Target, a DNA-binding phage zinc finger domain-containing protein from Rhodobacterales: MPDFTAHEHPVLAVACPTCRAKAGAWCRRPSGHVASDLHKTRRIEADRLFIEQHGELAAIIRAAPGWLIDPRGRARD

Starting minibinder: SKAAKRARVFYFIANIIKQLMRHIKKGKLSLKKARQLASNIIEYMMENVKDDKKIMKMLKKLHKQVKKAKSVKQMMKSVKKMMKIANKVKQ

Folding the sequences together gives this model.
Amino acid sequence: MPDFTAHEHPVLAVACPTCRAKAGAWCRRPSGHVASDLHKTRRIEADRLFIEQHGELAAIIRAAPGWLIDPRGRARD
Amino acid sequence: SKAAKRARVFYFIANIIKQLMRHIKKGKLSLKKARQLASNIIEYMMENVKDDKKIMKMLKKLHKQVKKAKSVKQMMKSVKKMMKIANKVKQ
Repeated sequence: MPDFTAHEHPVLAVACPTCRAKAGAWCRRPSGHVASDLHKTRRIEADRLFIEQHGELAAIIRAAPGWLIDPRGRARD
Repeated sequence: SKAAKRARVFYFIANIIKQLMRHIKKGKLSLKKARQLASNIIEYMMENVKDDKKIMKMLKKLHKQVKKAKSVKQMMKSVKKMMKIANKVKQ
């Protein structure tokens, strides 16, 4: 089970389905250069696994230039 | 058990607070986003310790402080207090 708090950004906890970057490593473009952002498929996979582990009220949120966990990110007050 | 569940929740909370502190130290998180996230973390803590009047009182006071934080230094001071409380409950 991934640890979404183990890395600087929670999305890094999962491997990328698009570029095959391992957990902890940033995404790469087909050219081999560092991608400008983490791939959408990776963000979707991270979000799905995160909700499975922590419930639907919590969210991985964008906090440019990175990502954070908000334990009430999907809560409606 | 219920005690074990609370310990797991507060272990997760402590790690979330560590991530927040890291972003604040790097100077890459806006004060507005830091206030919102700190407030949401405190609300989540309160939901999980409703039966502890001492901790609830501490969290309510801290909740007001994070909402009023006007600088990165004030925010970091408050977030350090959040960590202290989370570690106390985690035990």

All structures were computed, and every binding outcome was a prediction drawn from the modelled interface rather than a measurement.

## Variant 1: p.Ile41Ser

Ile41, in the binder's second helix, rested against target Pro71. With serine there, the variant came out behind the starting design in the prediction. It could not be placed reliably on the target; a small polar side chain probably left the proline ring without its hydrophobic partner.

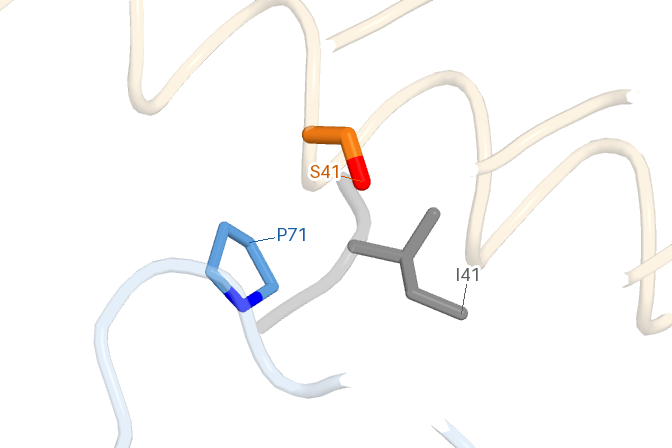
The p.Ile41Ser substitution beside target Pro71, with the old side chain in gray, the new one in orange and target residues in blue. Each close-up shows one of several predicted models, with close polar atoms joined by dashes; only those that persist from model to model count as bonds in the text.

## Variant 2: p.His23Tyr

His23, in the binder's first helix, touched target Leu68. Tyrosine was predicted to be helpful, and this variant became the running best. The new residue kept Leu68 and reached target Ala63 and Gly66, hydrogen-bonding to their backbones. Anchoring this loop apparently outweighed the loss of packing between binder Asn15 and target Thr5, and between binder Lys28 and target Pro65.

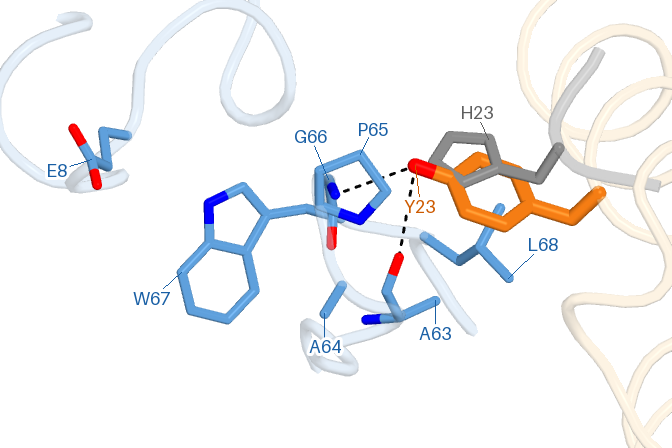
The p.His23Tyr substitution with target Glu8 and Ala63 through Leu68.

## Variant 3: p.Phe12Asn

Binder Phe12, in the first helix, lay against target Met1, Gln53 and His54. The asparagine variant came out ahead in the prediction and became the running best, retaining Tyr23. Asn12 still touched His54 and added a hydrogen bond to the Gln53 backbone, suggesting that a well-placed polar group suited this site better than aromatic bulk.

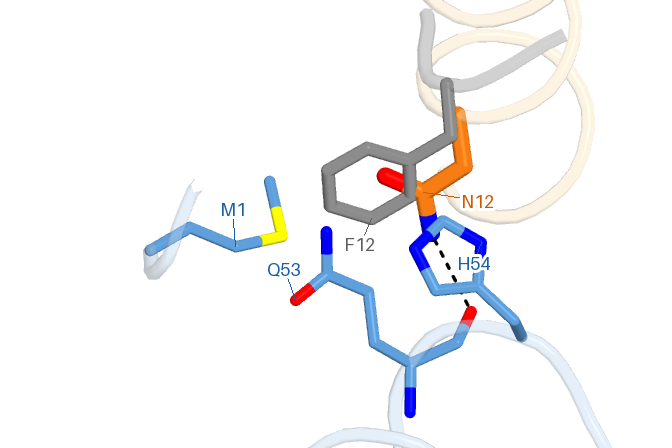
The p.Phe12Asn substitution with target Met1, Gln53 and His54.

## Variant 4: p.Asn12Tyr

Tyrosine replaced binder Asn12, which bonded to the backbone of target Gln53 and touched His54. By the model, this variant was less likely to bind than the running best. Tyr12 kept only the His54 contact, presumably because its hydroxyl sat too far out to reproduce the short amide's hydrogen bond.

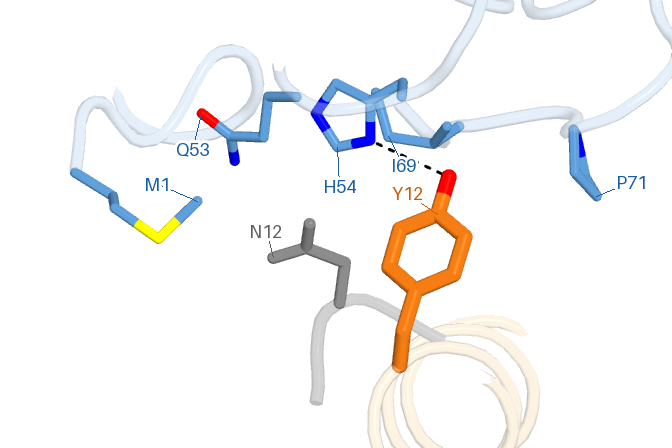
The p.Asn12Tyr substitution with target Met1, Gln53, His54, Ile69 and Pro71.

## Variant 5: p.Ile41Leu

Binder Ile41, the partner of target Pro71, was exchanged for its isomer leucine. The prediction put this variant far behind the running best. Leu41 still met Pro71, but binder Tyr23 lost its hydrogen bonds to target Ala63 and Gly66. The different branching may have shifted how the binder sat, disturbing contacts on its other helix.

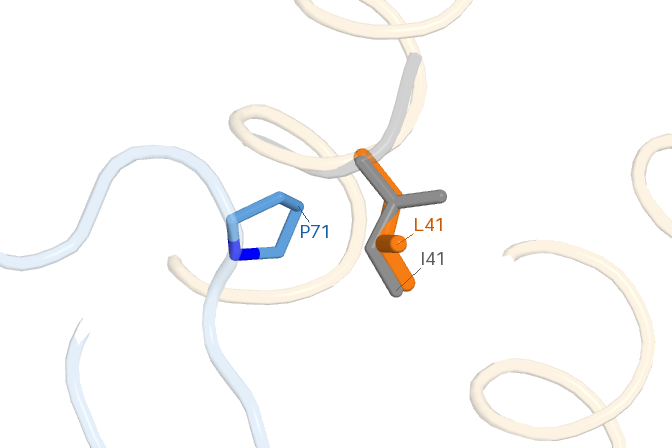
The p.Ile41Leu substitution beside target Pro71.

## Variant 6: p.Tyr23Gln

In the running best, binder Tyr23 bonded to the backbones of target Ala63 and Gly66 and leaned on Ala63 and Leu68. Glutamine was predicted to be harmful. It preserved the packing but not the hydrogen bonds, probably because a shorter, flexible side chain could not hold its polar group against the loop.

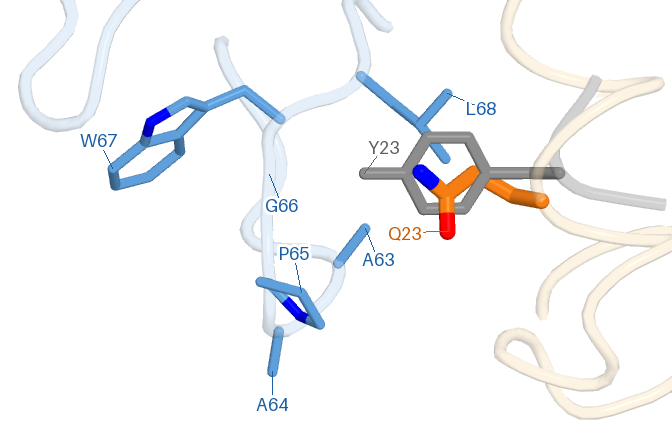
The p.Tyr23Gln substitution with target Ala63 through Leu68.

## Variant 7: p.Asn40Lys

Asn40, in the binder's second helix, hydrogen-bonded to target Asp70 and fitted against Asp70 and Arg72. Lysine came out behind in the prediction. It touched the same residues and traded the hydrogen bond for a salt bridge with Asp70. The charge pairing may not have repaid the cost of fixing a long, positive side chain near Arg72.

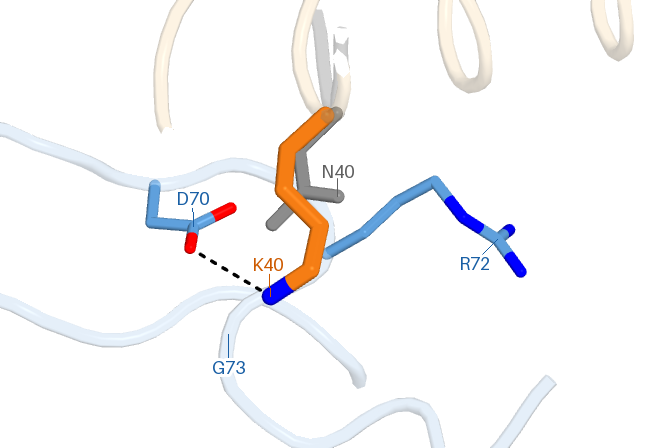
The p.Asn40Lys substitution with target Asp70, Arg72 and Gly73.

## Variant 8: p.Tyr23Met

Methionine took the place of binder Tyr23, which touched target Ala63 and Leu68 and bonded to the Ala63 and Gly66 backbones. The model rated the variant less likely to bind. Met23 retained only Leu68, although binder Asn12 gained packing against target Gln53. Lacking a hydroxyl, methionine likely could not secure the loop.

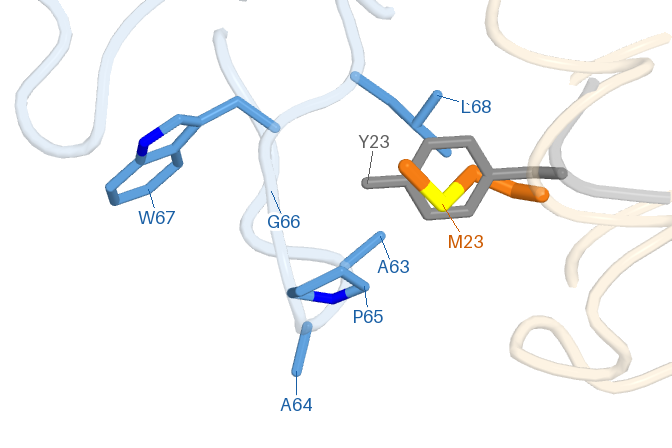
The p.Tyr23Met substitution with target Ala63 through Leu68.

## Variant 9: p.Leu37Val

Leu37, in the binder's second helix, sat against target Leu68 and Asp70. Shortening it to valine was predicted to be harmful. Val37 kept these contacts, but binder Leu20 replaced Leu29 against target Leu68. Binder Tyr23 now touched target Gly66 and bonded to the Trp67 backbone instead of Ala63 and Gly66. The smaller residue seems to have let the interface settle less favorably.

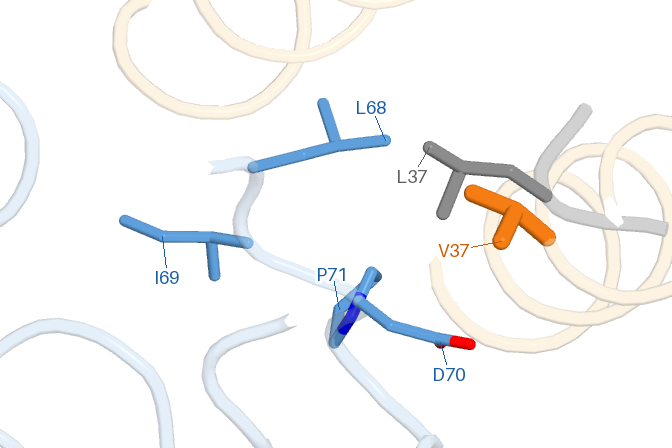
The p.Leu37Val substitution with target Leu68 through Pro71.

## Variant 10: p.Leu20Pro

Leu20, in the binder's first helix, only grazed target Leu68. With proline, the variant fell behind the running best in the prediction. Pro20 contacted Leu68 and binder Asn12 reached target Met1, but binder Leu37 left Leu68 and Tyr23 lost its bond to target Ala63. Proline lacks a backbone amide hydrogen and probably distorted the helix.

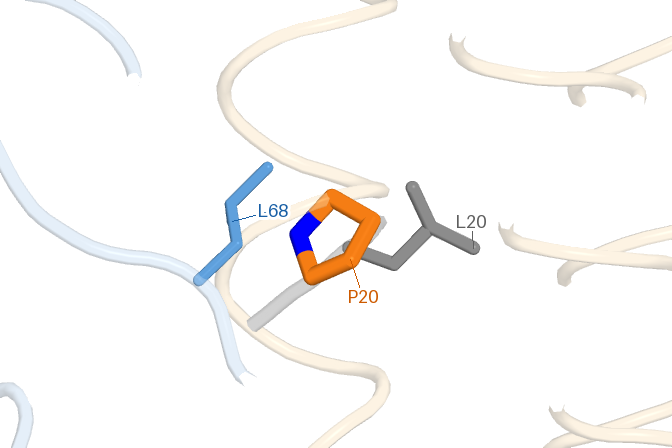
The p.Leu20Pro substitution beside target Leu68.

## Variant 11: p.Leu37Phe

Binder Leu37, in contact with target Leu68 and Asp70, was enlarged to phenylalanine. Binding became less likely, by the model. The ring kept those partners and also reached target Ile61, so the contacts did not explain the result.

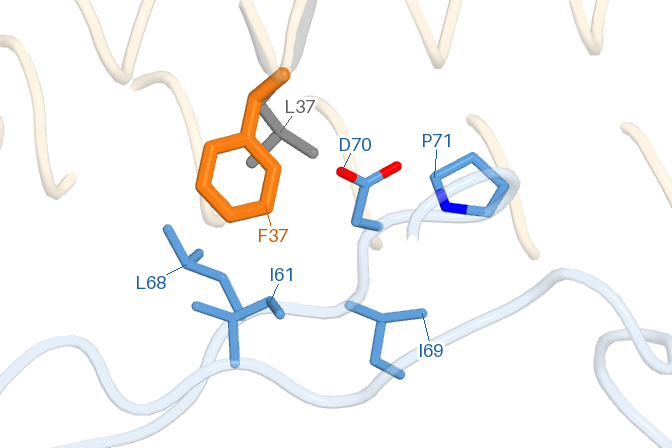
The p.Leu37Phe substitution with target Ile61 and Leu68 through Pro71.

## Variant 12: p.Asn12Gln

Binder Asn12, which bonded to the target Gln53 backbone and touched His54, was lengthened to glutamine. This variant came out behind in the prediction. Gln12 merely rested on Gln53, and binder Tyr23 lost its bonds to target Ala63 and Gly66. An extra methylene apparently put the amide out of position, consistent with a preference for asparagine's short reach.

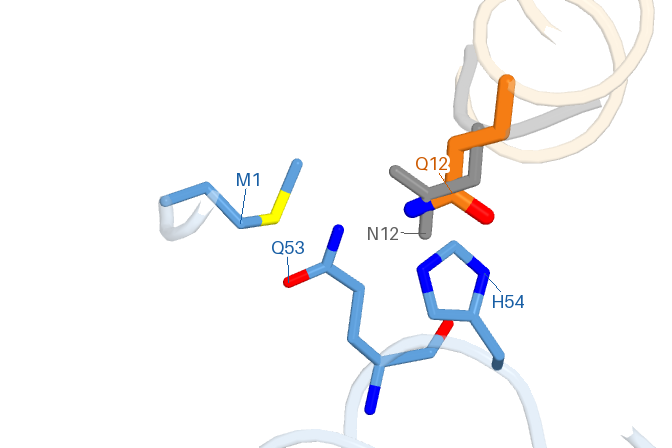
The p.Asn12Gln substitution with target Met1, Gln53 and His54.

## Variant 13: p.Asn40Glu

Glutamate replaced binder Asn40, the hydrogen-bond partner of target Asp70 and a neighbor of Arg72. The substitution was predicted to be very harmful. Glu40 formed a salt bridge with Arg72 and touched target Arg74, but brought its negative charge close to Asp70. Repulsion and the lost hydrogen bond probably outweighed the gains, which included a bond from binder Lys33 to the target Ala75 backbone.

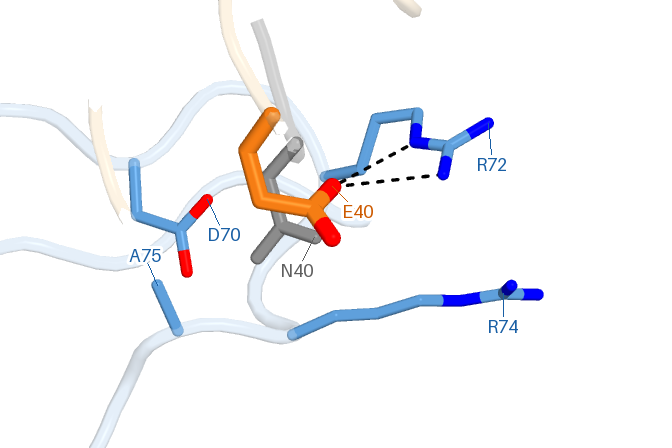
The p.Asn40Glu substitution with target Asp70, Arg72, Arg74 and Ala75.

## Variant 14: p.Tyr44Met

Tyr44, in the binder's second helix, lay across target Pro71 and Arg72 and bonded to the His54 backbone. The prediction placed methionine behind the running best. Met44 kept only Pro71, while binder Lys28 picked up target Pro65. Tyrosine's broad ring and hydroxyl likely spanned this site in a way methionine could not.

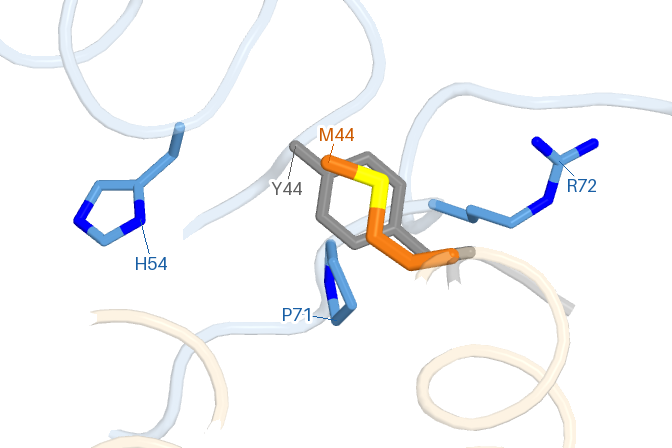
The p.Tyr44Met substitution with target His54, Pro71 and Arg72.

## Variant 15: p.Leu37Asn

Binder Leu37, packed against target Leu68 and Asp70, was changed to the similarly sized asparagine. By the model, the variant was far less likely to bind. No dependable binding arrangement emerged, possibly because a polar amide was a poor partner for the hydrophobic Leu68.

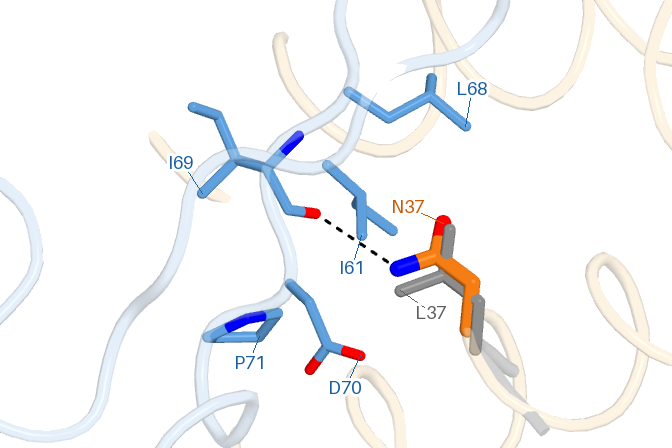
The p.Leu37Asn substitution with target Ile61 and Leu68 through Pro71.

## Variant 16: p.Asn40Tyr

Binder Asn40, which bonded to target Asp70 and touched Arg72, became tyrosine. This variant came out far behind in the prediction. Its position on the target was too uncertain to assign contacts, but the ring may have been too bulky for the space beside Asp70 and Arg72.

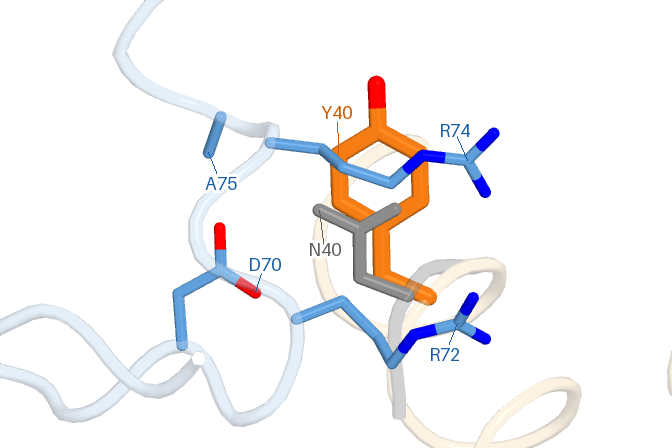
The p.Asn40Tyr substitution with target Asp70, Arg72, Arg74 and Ala75.

## Variant 17: p.Lys28Trp

Lys28, in the loop after the binder's first helix, had no consistent target contact in the running best. Tryptophan was predicted to be helpful and joined Asn12 and Tyr23 in a new running best. Trp28 settled against target Pro65, plausibly because flat aromatic faces pair well with proline rings. Binder Tyr23 also reached Pro65, binder Gln19 bonded to the target Trp67 backbone, and binder Asn12 touched target Met1.

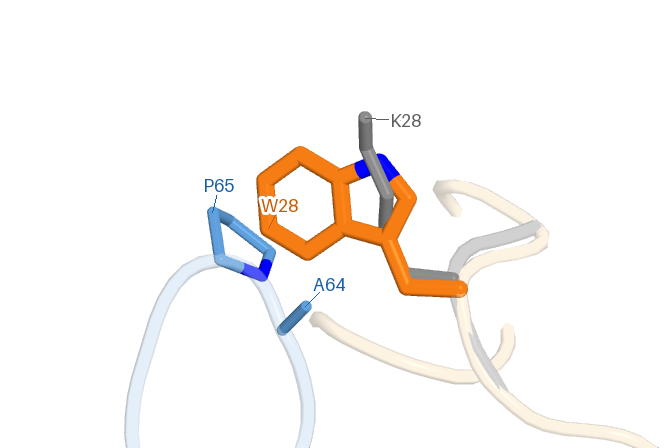
The p.Lys28Trp substitution with target Ala64 and Pro65.

## Variant 18: p.Tyr23Met

With Trp28 present, binder Tyr23 bonded to the backbones of target Ala63, Gly66 and Trp67 and touched Ala63, Pro65 and Leu68. Methionine again came out behind in the prediction. It contacted Ala63, Gly66 and Leu68 without hydrogen bonds. Binder Trp28 gained target Gly66, but binder Asn12 lost target Met1 and binder Tyr44 lost its bond to target His54. Packing alone apparently could not replace tyrosine's hold on the backbone.

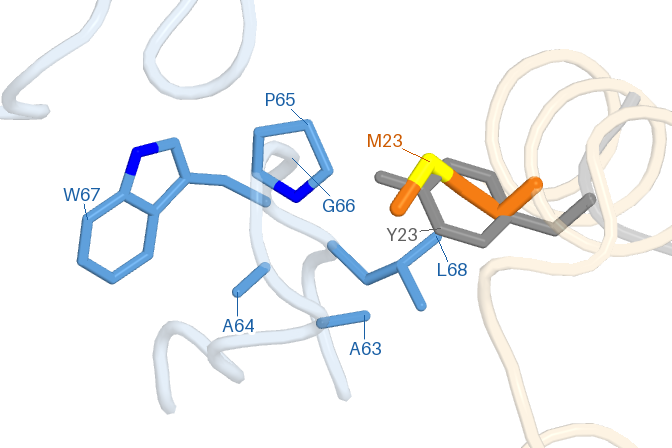
The p.Tyr23Met substitution with target Ala63 through Leu68.

## Final design and target preferences

The best design overall was variant 17, carrying p.Phe12Asn + p.His23Tyr + p.Lys28Trp. It came out far ahead of the starting design in the prediction, with a confidently modelled interface.

Final sequence: SKAAKRARVFYNIANIIKQLMRYIKKGWLSLKKARQLASNIIEYMMENVKDDKKIMKMLKKLHKQVKKAKSVKQMMKSVKKMMKIANKVKQ

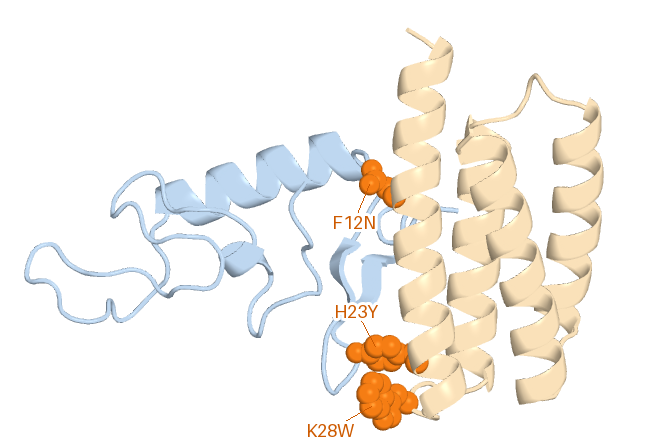
The final complex, with the target in pale blue, the binder in pale orange and side chains that differ from the start as orange spheres.

The predictions favored side chains able to hydrogen-bond to the target's backbone: a short asparagine at binder position 12 for Gln53, tyrosine at 23 for Ala63, Gly66 and Trp67, and tyrosine at 44 for His54. They also favored closely fitted nonpolar contacts, with binder Trp28 on target Pro65, Leu37 on target Leu68 and Ile41 on target Pro71. At binder position 40, a small neutral amide suited target Asp70 and Arg72 better than either charge or an aromatic ring.

The changes to avoid, by the model, were longer side chains at binder position 12, loss of tyrosine at 23 or 44, proline at helical position 20, and polar or differently shaped residues at 37 and 41, even ones as conservative as leucine for isoleucine.